# Mutating a minibinder against ribosomal RNA large subunit methyltransferase H

The target is ribosomal RNA large subunit methyltransferase H from Lentisphaerota.

Target sequence: MRSVRIGIGGLPMKNMLFKLIVVGRVKDVHYQAKINEFIQRLNAFGKIEIQELRDDTVEKESAAILKALENERGWVVILDERGENITSVELANKFSSCDRKIVLVIGGAFGFTDEVRKRADYLLALSKFTVTHEMARLLLAEQLYRACTIIAGKKYHH

Starting binder: SELFEELLELFDRLMQLFAKRNEPDFDEEEALEAAERYYELYQEYVRERGIDPDPEVQEYAEEFKQAMEEGDFDSLMIVLILLFAEVQDNEQ

Co-folded model of the target and the binder:
Amino acid sequence: MRSVRIGIGGLPMKNMLFKLIVVGRVKDVHYQAKINEFIQRLNAFGKIEIQELRDDTVEKESAAILKALENERGWVVILDERGENITSVELANKFSSCDRKIVLVIGGAFGFTDEVRKRADYLLALSKFTVTHEMARLLLAEQLYRACTIIAGKKYHH
Amino acid sequence: SELFEELLELFDRLMQLFAKRNEPDFDEEEALEAAERYYELYQEYVRERGIDPDPEVQEYAEEFKQAMEEGDFDSLMIVLILLFAEVQDNEQ
């Protein structure tokens, strides 16, 4: 029997299915702690799976990303500084409209190949400005949480 | 906007300063002064844009105040990044 996840105020919520494919580990313990806090908060809105790929050359990391995506049938969102920079409300609207698992990919510190970029269903930029890999990992976790709270708030404000 | 550009420049400087927070030559007074200035600019930015803070932003504001009071540069670095994320979200 599949239970309905109860959100804020006891009303049923959309059960969001996220998979994060990330390259490398976050080494700074303060970044890691805050990222984990946001990831734990996401469990109130659905399920989140995290697949961590090993740091390597850009070519090997990209091949591993493509291998991880080989059997994914969800909506593939790849984080790319050349992607579209949108607001949290716009991101929440895209997630709310999506009826598939949302698969988010963040490459290693030196990015990924054009082949990975071409695999994307959507290219998302977390910032108009260049950020470090650890900042990008933190910003992703926060933005997923914020998008989910916006979706939850909309259900309460009919 | 000129205020956003000032915030971005100060944010870049803060991240450079805080990258050195565990080094012997880390200037704690400069870091605290820059962080306080950043927060003042952030508040001015929010007022200029007419932004109503959401619950996460109020949480970050409280975390900022606590980190400043305690001299907790690790927590301060993280909360400054999160406040900047809000600035970017509203800069469209």
């Amino acid at each position: 029997m599949r239970s309905v996840r109860i959100g804020i105020g006891g009303l049923p919520m959309k059960n969001m299915l996220f998979k994060l494919i990330v390259v490398g580990r976050v080494k700074d313990v303060h970044y890691q702690a805050k990222i984990n806090e946001f990831i734990q908060r996401l469990n109130a809105f659905g399920k989140i799976e995290i697949q961590e790929l090993r740091d390597d050359t850009v070519e090997k990391e990209s091949a591993a990303i493509l291998k991880a995506l080989e059997n994914e049938r969800g909506w593939v969102v790849i984080l790319d500084e050349r992607g579209e920079n949108i607001t949290s409300v716009e991101l929440a609207n895209k997630f709310s409209s999506c009826d598939r698992k949302i698969v988010l990919v963040i490459g290693g510190a030196f990015g990924f190949t054009d082949e990975v970029r071409k695999r994307a269903d959507y290219l998302l930029a977390l910032s108009k400005f260049t950020v470090t890999h650890e900042m990008a990992r933190l910003l992703l976790a926060e933005q997923l949480y914020r998008a989910c709270t916006i979706i939850a708030g909309k259900k309460y404000h009919h | 906007s000129e205020l956003f550009e000032e915030l971005l420049e100060l944010f870049d400087r803060l991240m450079q300063l805080f990258a050195k927070r565990n080094e012997p030559d880390f200037d704690e007074e400069e870091a605290l002064e820059a962080a306080e200035r950043y927060y003042e600019l952030y508040q001015e930015y929010v007022r200029e844009r007419g932004i109503d803070p959401d619950p996460e932003v109020q949480e970050y504001a409280e975390e900022f105040k606590q980190a400043m009071e305690e001299g907790d540069f690790d927590s301060l670095m993280i909360v400054l990044i999160l406040l900047f994320a809000e600035v970017q979200d509203n800069e469209q």

All structures and effects on binding here are computed predictions, not measurements.

## Helices 3 and 4 and the loop before helix 3

Candidate 1 makes the mutations E56A and I78E in the starting binder. Glu56, on helix 3, rests against target Tyr145, while Ile78, on helix 4, sits among target His30, Tyr31, Lys34 and Leu138. The predicted affinity flag is down, by a wide margin. The binder can no longer be placed reliably on the target. Forcing a carboxylate into the largely nonpolar site around Ile78 is a likely cause, though E56A may contribute. The starting binder remains the working design.

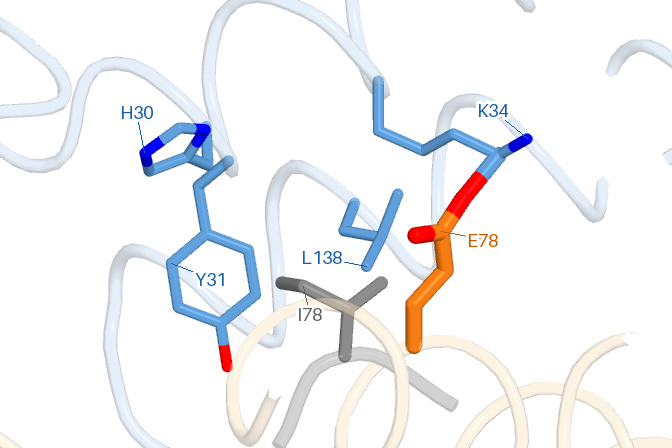
I78E beside target His30, Tyr31, Lys34 and Leu138, with the old side chain gray, the new one orange and target residues blue. Only one of the repeated predictions is pictured each time, with dashes for its possible hydrogen bonds; some don't hold up in repeat predictions, and the text doesn't count them.

Candidate 2 puts A85K and Q88M on helix 4. Ala85 grazes target Leu139 and Glu142, and Gln88 hydrogen-bonds to target Ser127. Against the working design, this is predicted to be a far poorer binder. It adopts a different pose, with Lys85 meeting target Tyr31, Glu134 and Met135, and Met88 against target His30. A long, charged lysine may not fit where alanine sits. Both mutations are dropped.

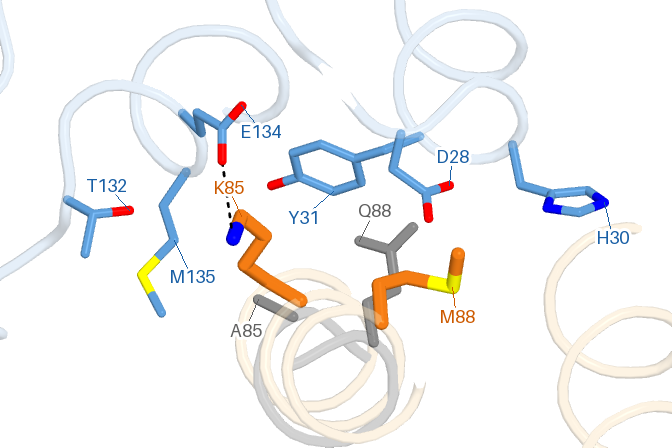
Q88M and A85K near target His30, Tyr31, Glu134 and Met135, with the old binder laid onto the new pose.

Candidate 3 combines E56F and D74N. Glu56 touches target Tyr145, and Asp74, on helix 4, hydrogen-bonds to target His30. Our model suggests that the pair enhances recognition of the target. Phe56 lies against target Tyr145, Arg146 and Tyr156, while Asn74 still touches His30 without the hydrogen bond. An aromatic ring plausibly suits this tyrosine and arginine surface, but neither mutation is tested alone. Both enter the working design.

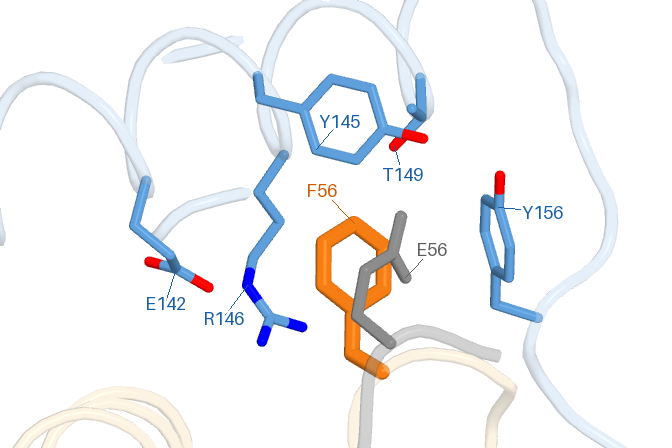
E56F among target Tyr145, Arg146, Thr149 and Tyr156.

Candidate 4 carries D52Q in the loop and P55D at the start of helix 3. Asp52 contacts target His158, and Pro55 contacts target Tyr156. Following these mutations, the modelled complex shows impaired binding. Gln52 has no lasting partner, while Asp55 still reaches Tyr156. Losing proline's rigidity may matter, although the contacts do not settle the cause. Neither is kept.

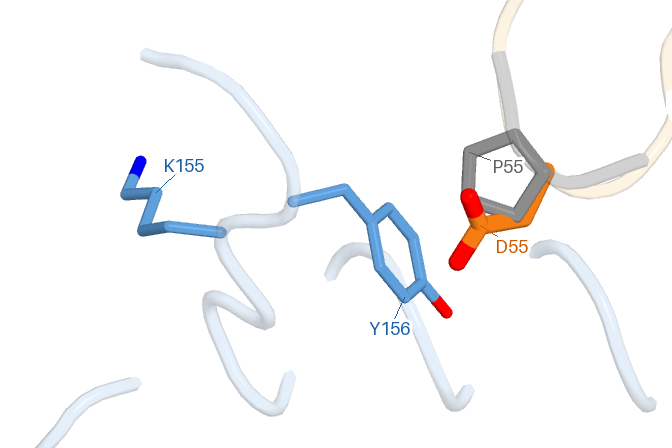
P55D beside target Lys155 and Tyr156.

## Along helix 4 and the flanking loops

Candidate 5 pairs F56E with I81N. Phe56 lies on target Tyr145, Arg146 and Tyr156, and Ile81, midway along helix 4, nestles among target Tyr31, Met135 and Leu138. Computed affinity is flagged sharply down, and no dependable bound arrangement emerges. Both mutations put polar groups in place of hydrophobic packing, which probably makes these surfaces costly to take out of water. The working design stands.

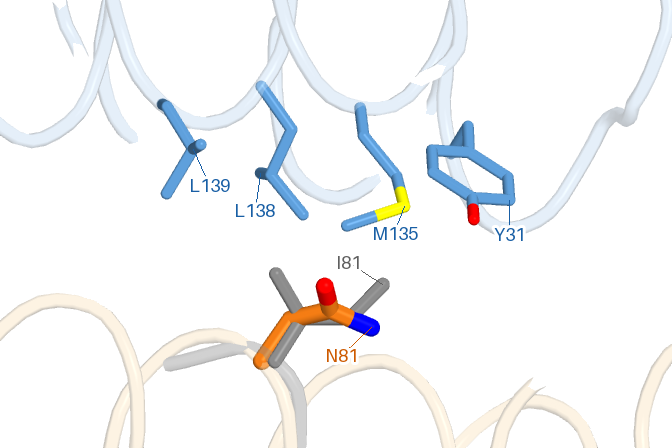
I81N near target Tyr31, Met135, Leu138 and Leu139, with the variant laid onto the earlier design's pose.

Candidate 6 tests S75A and I81V on helix 4. Ser75 has no regular target partner, while Ile81 touches target Tyr31, Met135 and Leu138. Relative to the working design, binding is predicted to stay about the same. Val81 keeps Met135 and Leu138 but loses Tyr31, and binder Phe84 and Gln88 part from target Phe129. The smaller, still hydrophobic valine seems to preserve enough packing here. Neither mutation is adopted.

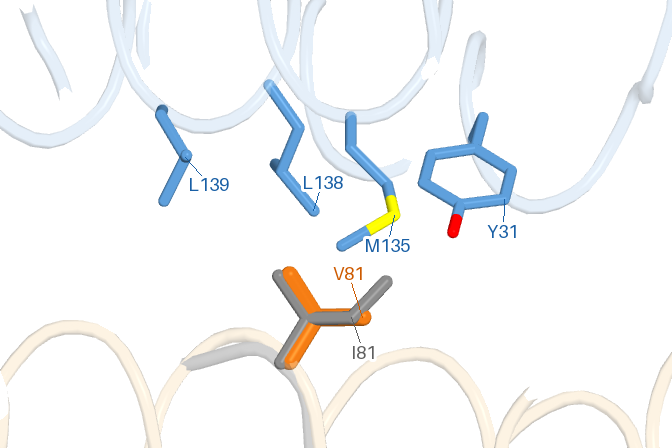
I81V facing target Tyr31, Met135, Leu138 and Leu139.

Candidate 7 introduces Q88L and E91S near the binder's C-terminus. Gln88 touches target Phe129 and hydrogen-bonds to Ser127 and the Lys128 backbone, and the backbone of binder Glu91 also bonds to Lys128. The model suggests little effect on recognition. Leu88 retains only Phe129, and Ser91 loses regular contact. Nonpolar packing may offset the missing hydrogen bonds. The working design is unchanged.

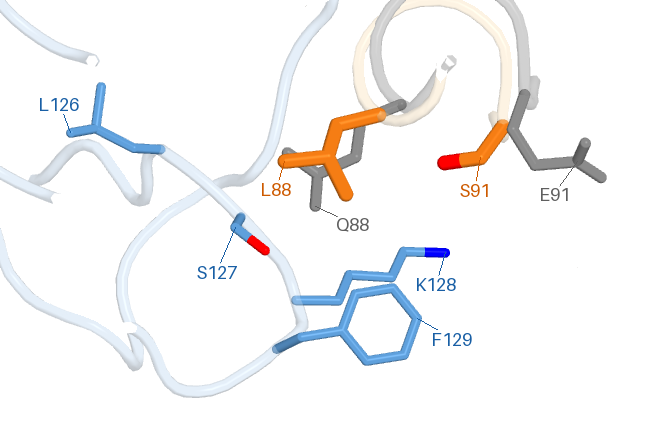
Q88L and E91S beside target Leu126, Ser127, Lys128 and Phe129.

Candidate 8 joins D52S with F84Y. Asp52 touches target His158, and Phe84, on helix 4, leans on target Phe129. After the two mutations, the complex shows weaker predicted binding. Tyr84 keeps Phe129 and gains a hydrogen bond to target Ser127, but Ser52 releases His158, and binder residues 54 to 56 leave target Tyr156. The new bond may not repay the cost of stripping water from the hydroxyl. Both are set aside.

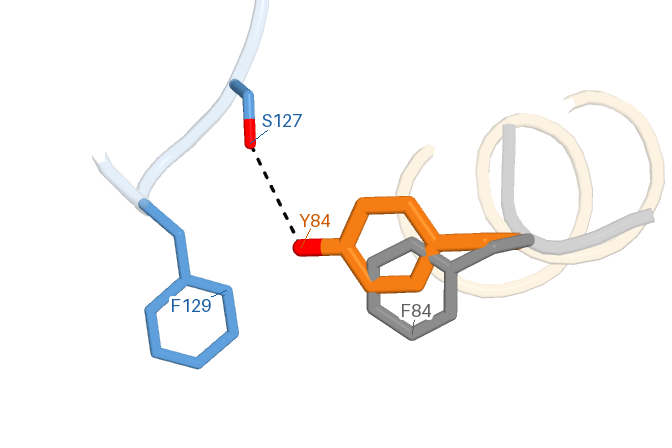
F84Y next to target Ser127 and Phe129.

Candidate 9 repeats D52S, now with M77V on helix 4. Asp52 contacts target His158, and Met77 rests on target Tyr31. The predicted affinity flag is essentially flat. Val77 only brushes Tyr31, and the contacts with target His158 and Tyr156 disappear again. Because those losses are tolerated here, F84Y becomes the likelier cause of the previous decline. Neither mutation is carried forward.

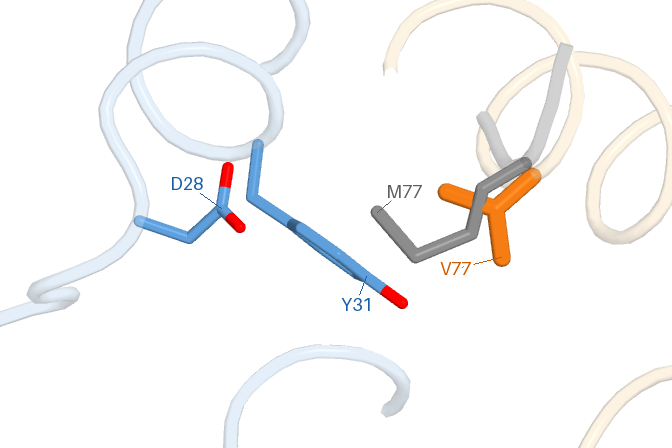
M77V near target Asp28 and Tyr31.

## The helix 3 face and its neighbours

Candidate 10 makes D54E in the loop and F56I. Asp54 touches target Tyr156, and Phe56 spans target Tyr145, Arg146 and Tyr156. Compared with the working design, this is expected to be a poorer binder. Ile56 contacts target Phe38 and Tyr145, and Glu54 scarcely reaches Arg146. A branched aliphatic side chain may cover this patch less well than a flat ring. The pair is discarded.

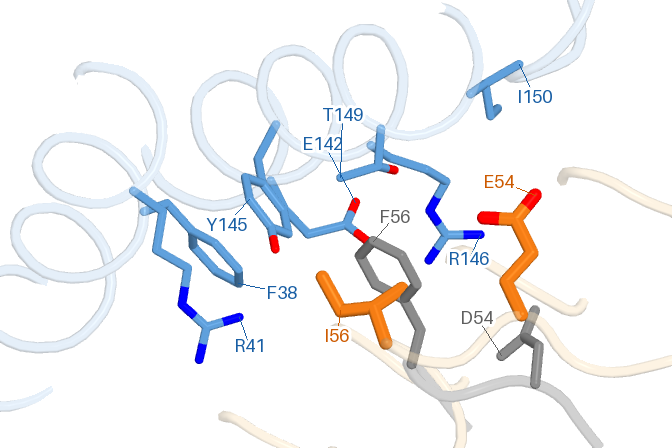
F56I and D54E near target Phe38, Glu142, Tyr145 and Arg146.

Candidate 11 combines L8F on helix 1 with Y60H on helix 3. Leu8 sits against target Phe129, and Tyr60 hydrogen-bonds to target Glu142. Our model suggests that the pair hinders recognition. Phe8 keeps the Phe129 contact, whereas His60 loses the bond and only skims target Phe38. Histidine may be too short to replace tyrosine, though extra bulk at position 8 could also count. Neither is retained.

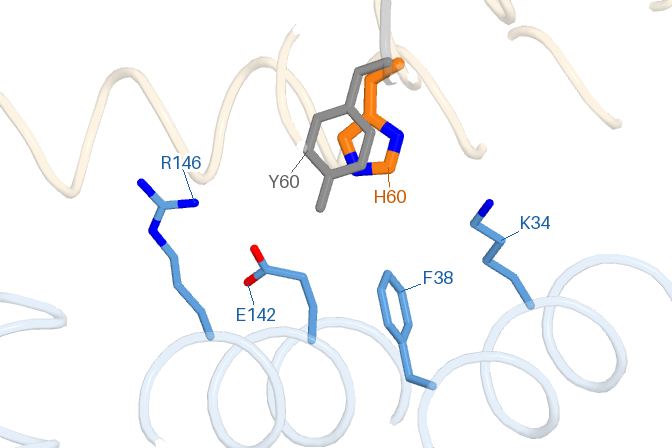
Y60H with target Lys34, Phe38, Glu142 and Arg146.

Candidate 12 carries R21K and E59H. Loop residue Arg21 forms a salt bridge with target Asp28, and Glu59, on helix 3, forms one with target Arg41 while lying near target Glu37. Following these mutations, computed binding is severely impaired. Lys21 hardly meets Asp28, His59 has no stable partner, and binder Tyr60 loses its bond to target Glu142. Losing both salt bridges probably outweighs any relief of repulsion from Glu37. The working design stays.

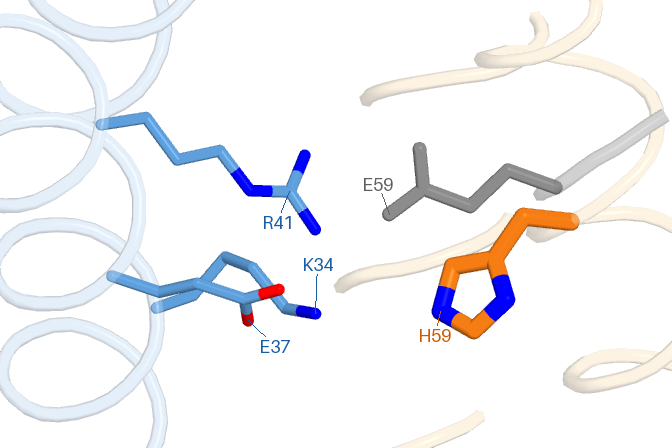
E59H opposite target Lys34, Glu37 and Arg41.

Candidate 13 tests D54Q and F56L, where Asp54 contacts target Tyr156 and Phe56 covers target Tyr145, Arg146 and Tyr156. Modelled affinity is flagged down. Gln54 disengages, and Leu56 settles on target Phe38, Glu142 and Tyr145. Farther off, binder Phe11 and Ile81 lose target Met135 and Leu138, respectively. Like isoleucine, leucine misses Arg146, which hints at an aromatic preference, although position 54 changes in both candidates. These mutations are dropped.

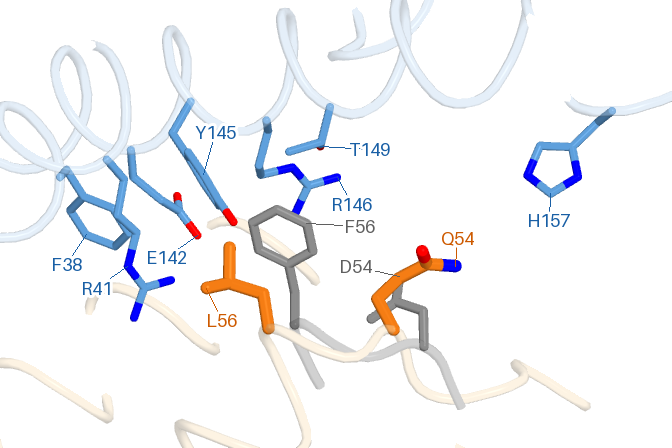
F56L and D54Q near target Phe38, Glu142, Tyr145 and Arg146.

## Helices 4 and 1

Candidate 14 places E86L and Q88E on helix 4. Glu86 forms a salt bridge with target Arg146, and Gln88 engages target Ser127, Lys128 and Phe129. Against the working design, this is predicted to be a better binder. Glu88 keeps glutamine's contacts, while Leu86 gives up the salt bridge and only grazes Arg146. Binder Asp54 and Phe56 also lose target Tyr156. The contacts do not explain the gain, and neither mutation can take the credit alone. Both join the working design.

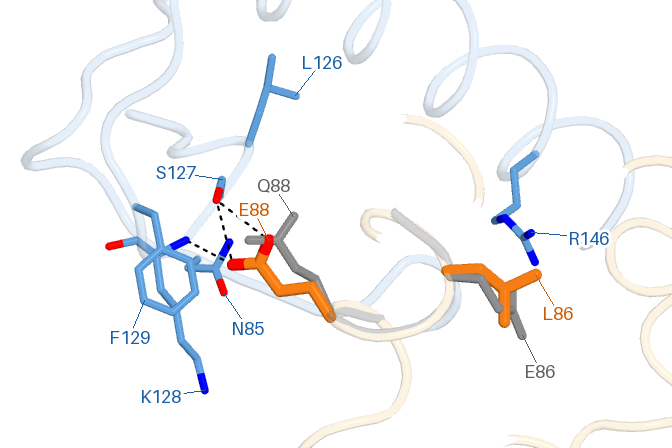
Q88E and E86L with target Ser127, Lys128, Phe129 and Arg146.

Candidate 15 adds A19K on helix 1 and revisits I81V. Ala19 has no consistent target contact, and Ile81 sits among target Tyr31, Met135 and Leu138. The model suggests that recognition suffers. Lys19 finds no partner, and Val81 touches target Met135 and Leu139. Binder Met15 and Phe18 gain contact with Met135, but binder Phe4, Tyr60 and Met77 each lose an interaction. Since I81V is tolerated in candidate 6, the cost may come from A19K or from the changed background. Neither is kept.

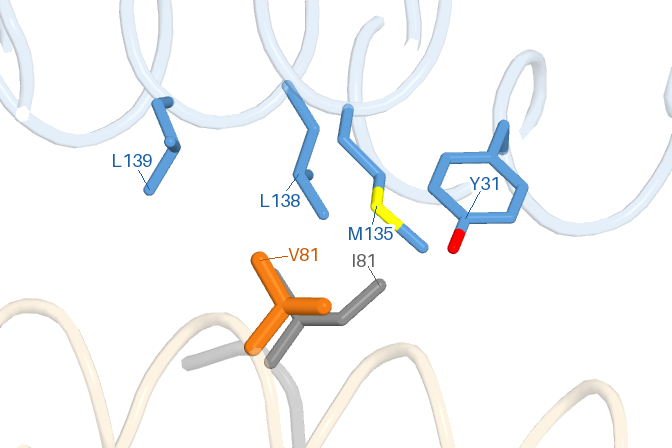
I81V among target Tyr31, Met135, Leu138 and Leu139.

## The whole interface

The best design overall is candidate 14, carrying E56F, D74N, E86L and Q88E. It is predicted to bind better than the starting binder, and its interface is modelled with confidence.

Final binder: SELFEELLELFDRLMQLFAKRNEPDFDEEEALEAAERYYELYQEYVRERGIDPDPFVQEYAEEFKQAMEEGDFNSLMIVLILLFALVEDNEQ

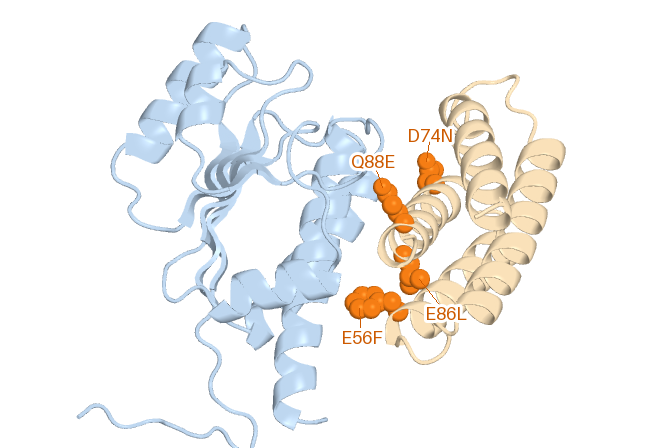
The final complex, with the target pale blue, the binder pale orange and the side chains changed by E56F, D74N, E86L and Q88E as orange spheres.

The predictions favor a hydrophobic center on helix 4, with binder Ile78, Ile81 and Leu82 covering the surface around target Tyr31, Phe38, Met135 and Leu138. Binder Phe4, Leu8 and Phe84 add nonpolar packing on target Phe129. At binder position 56, facing target Tyr145 and Arg146, designs with phenylalanine fare best.

Around this center, the predictions favor polar side chains that reach their partners: binder Arg21 to target Asp28, binder Glu59 to target Arg41, and binder Tyr60 to target Glu142. Binder positions 77 and 88 appear more permissive, and the favored combination pairs Leu86 with Glu88. Contacts with target Tyr156 and His158 seem dispensable.

Since all mutations come in pairs, the cautions are inferences. The predictions argue against polar or charged residues at binder positions 78 and 81, a long charged residue at 85, an aliphatic replacement for Phe56, tyrosine at 84, and giving up the Arg21 and Glu59 salt bridges together.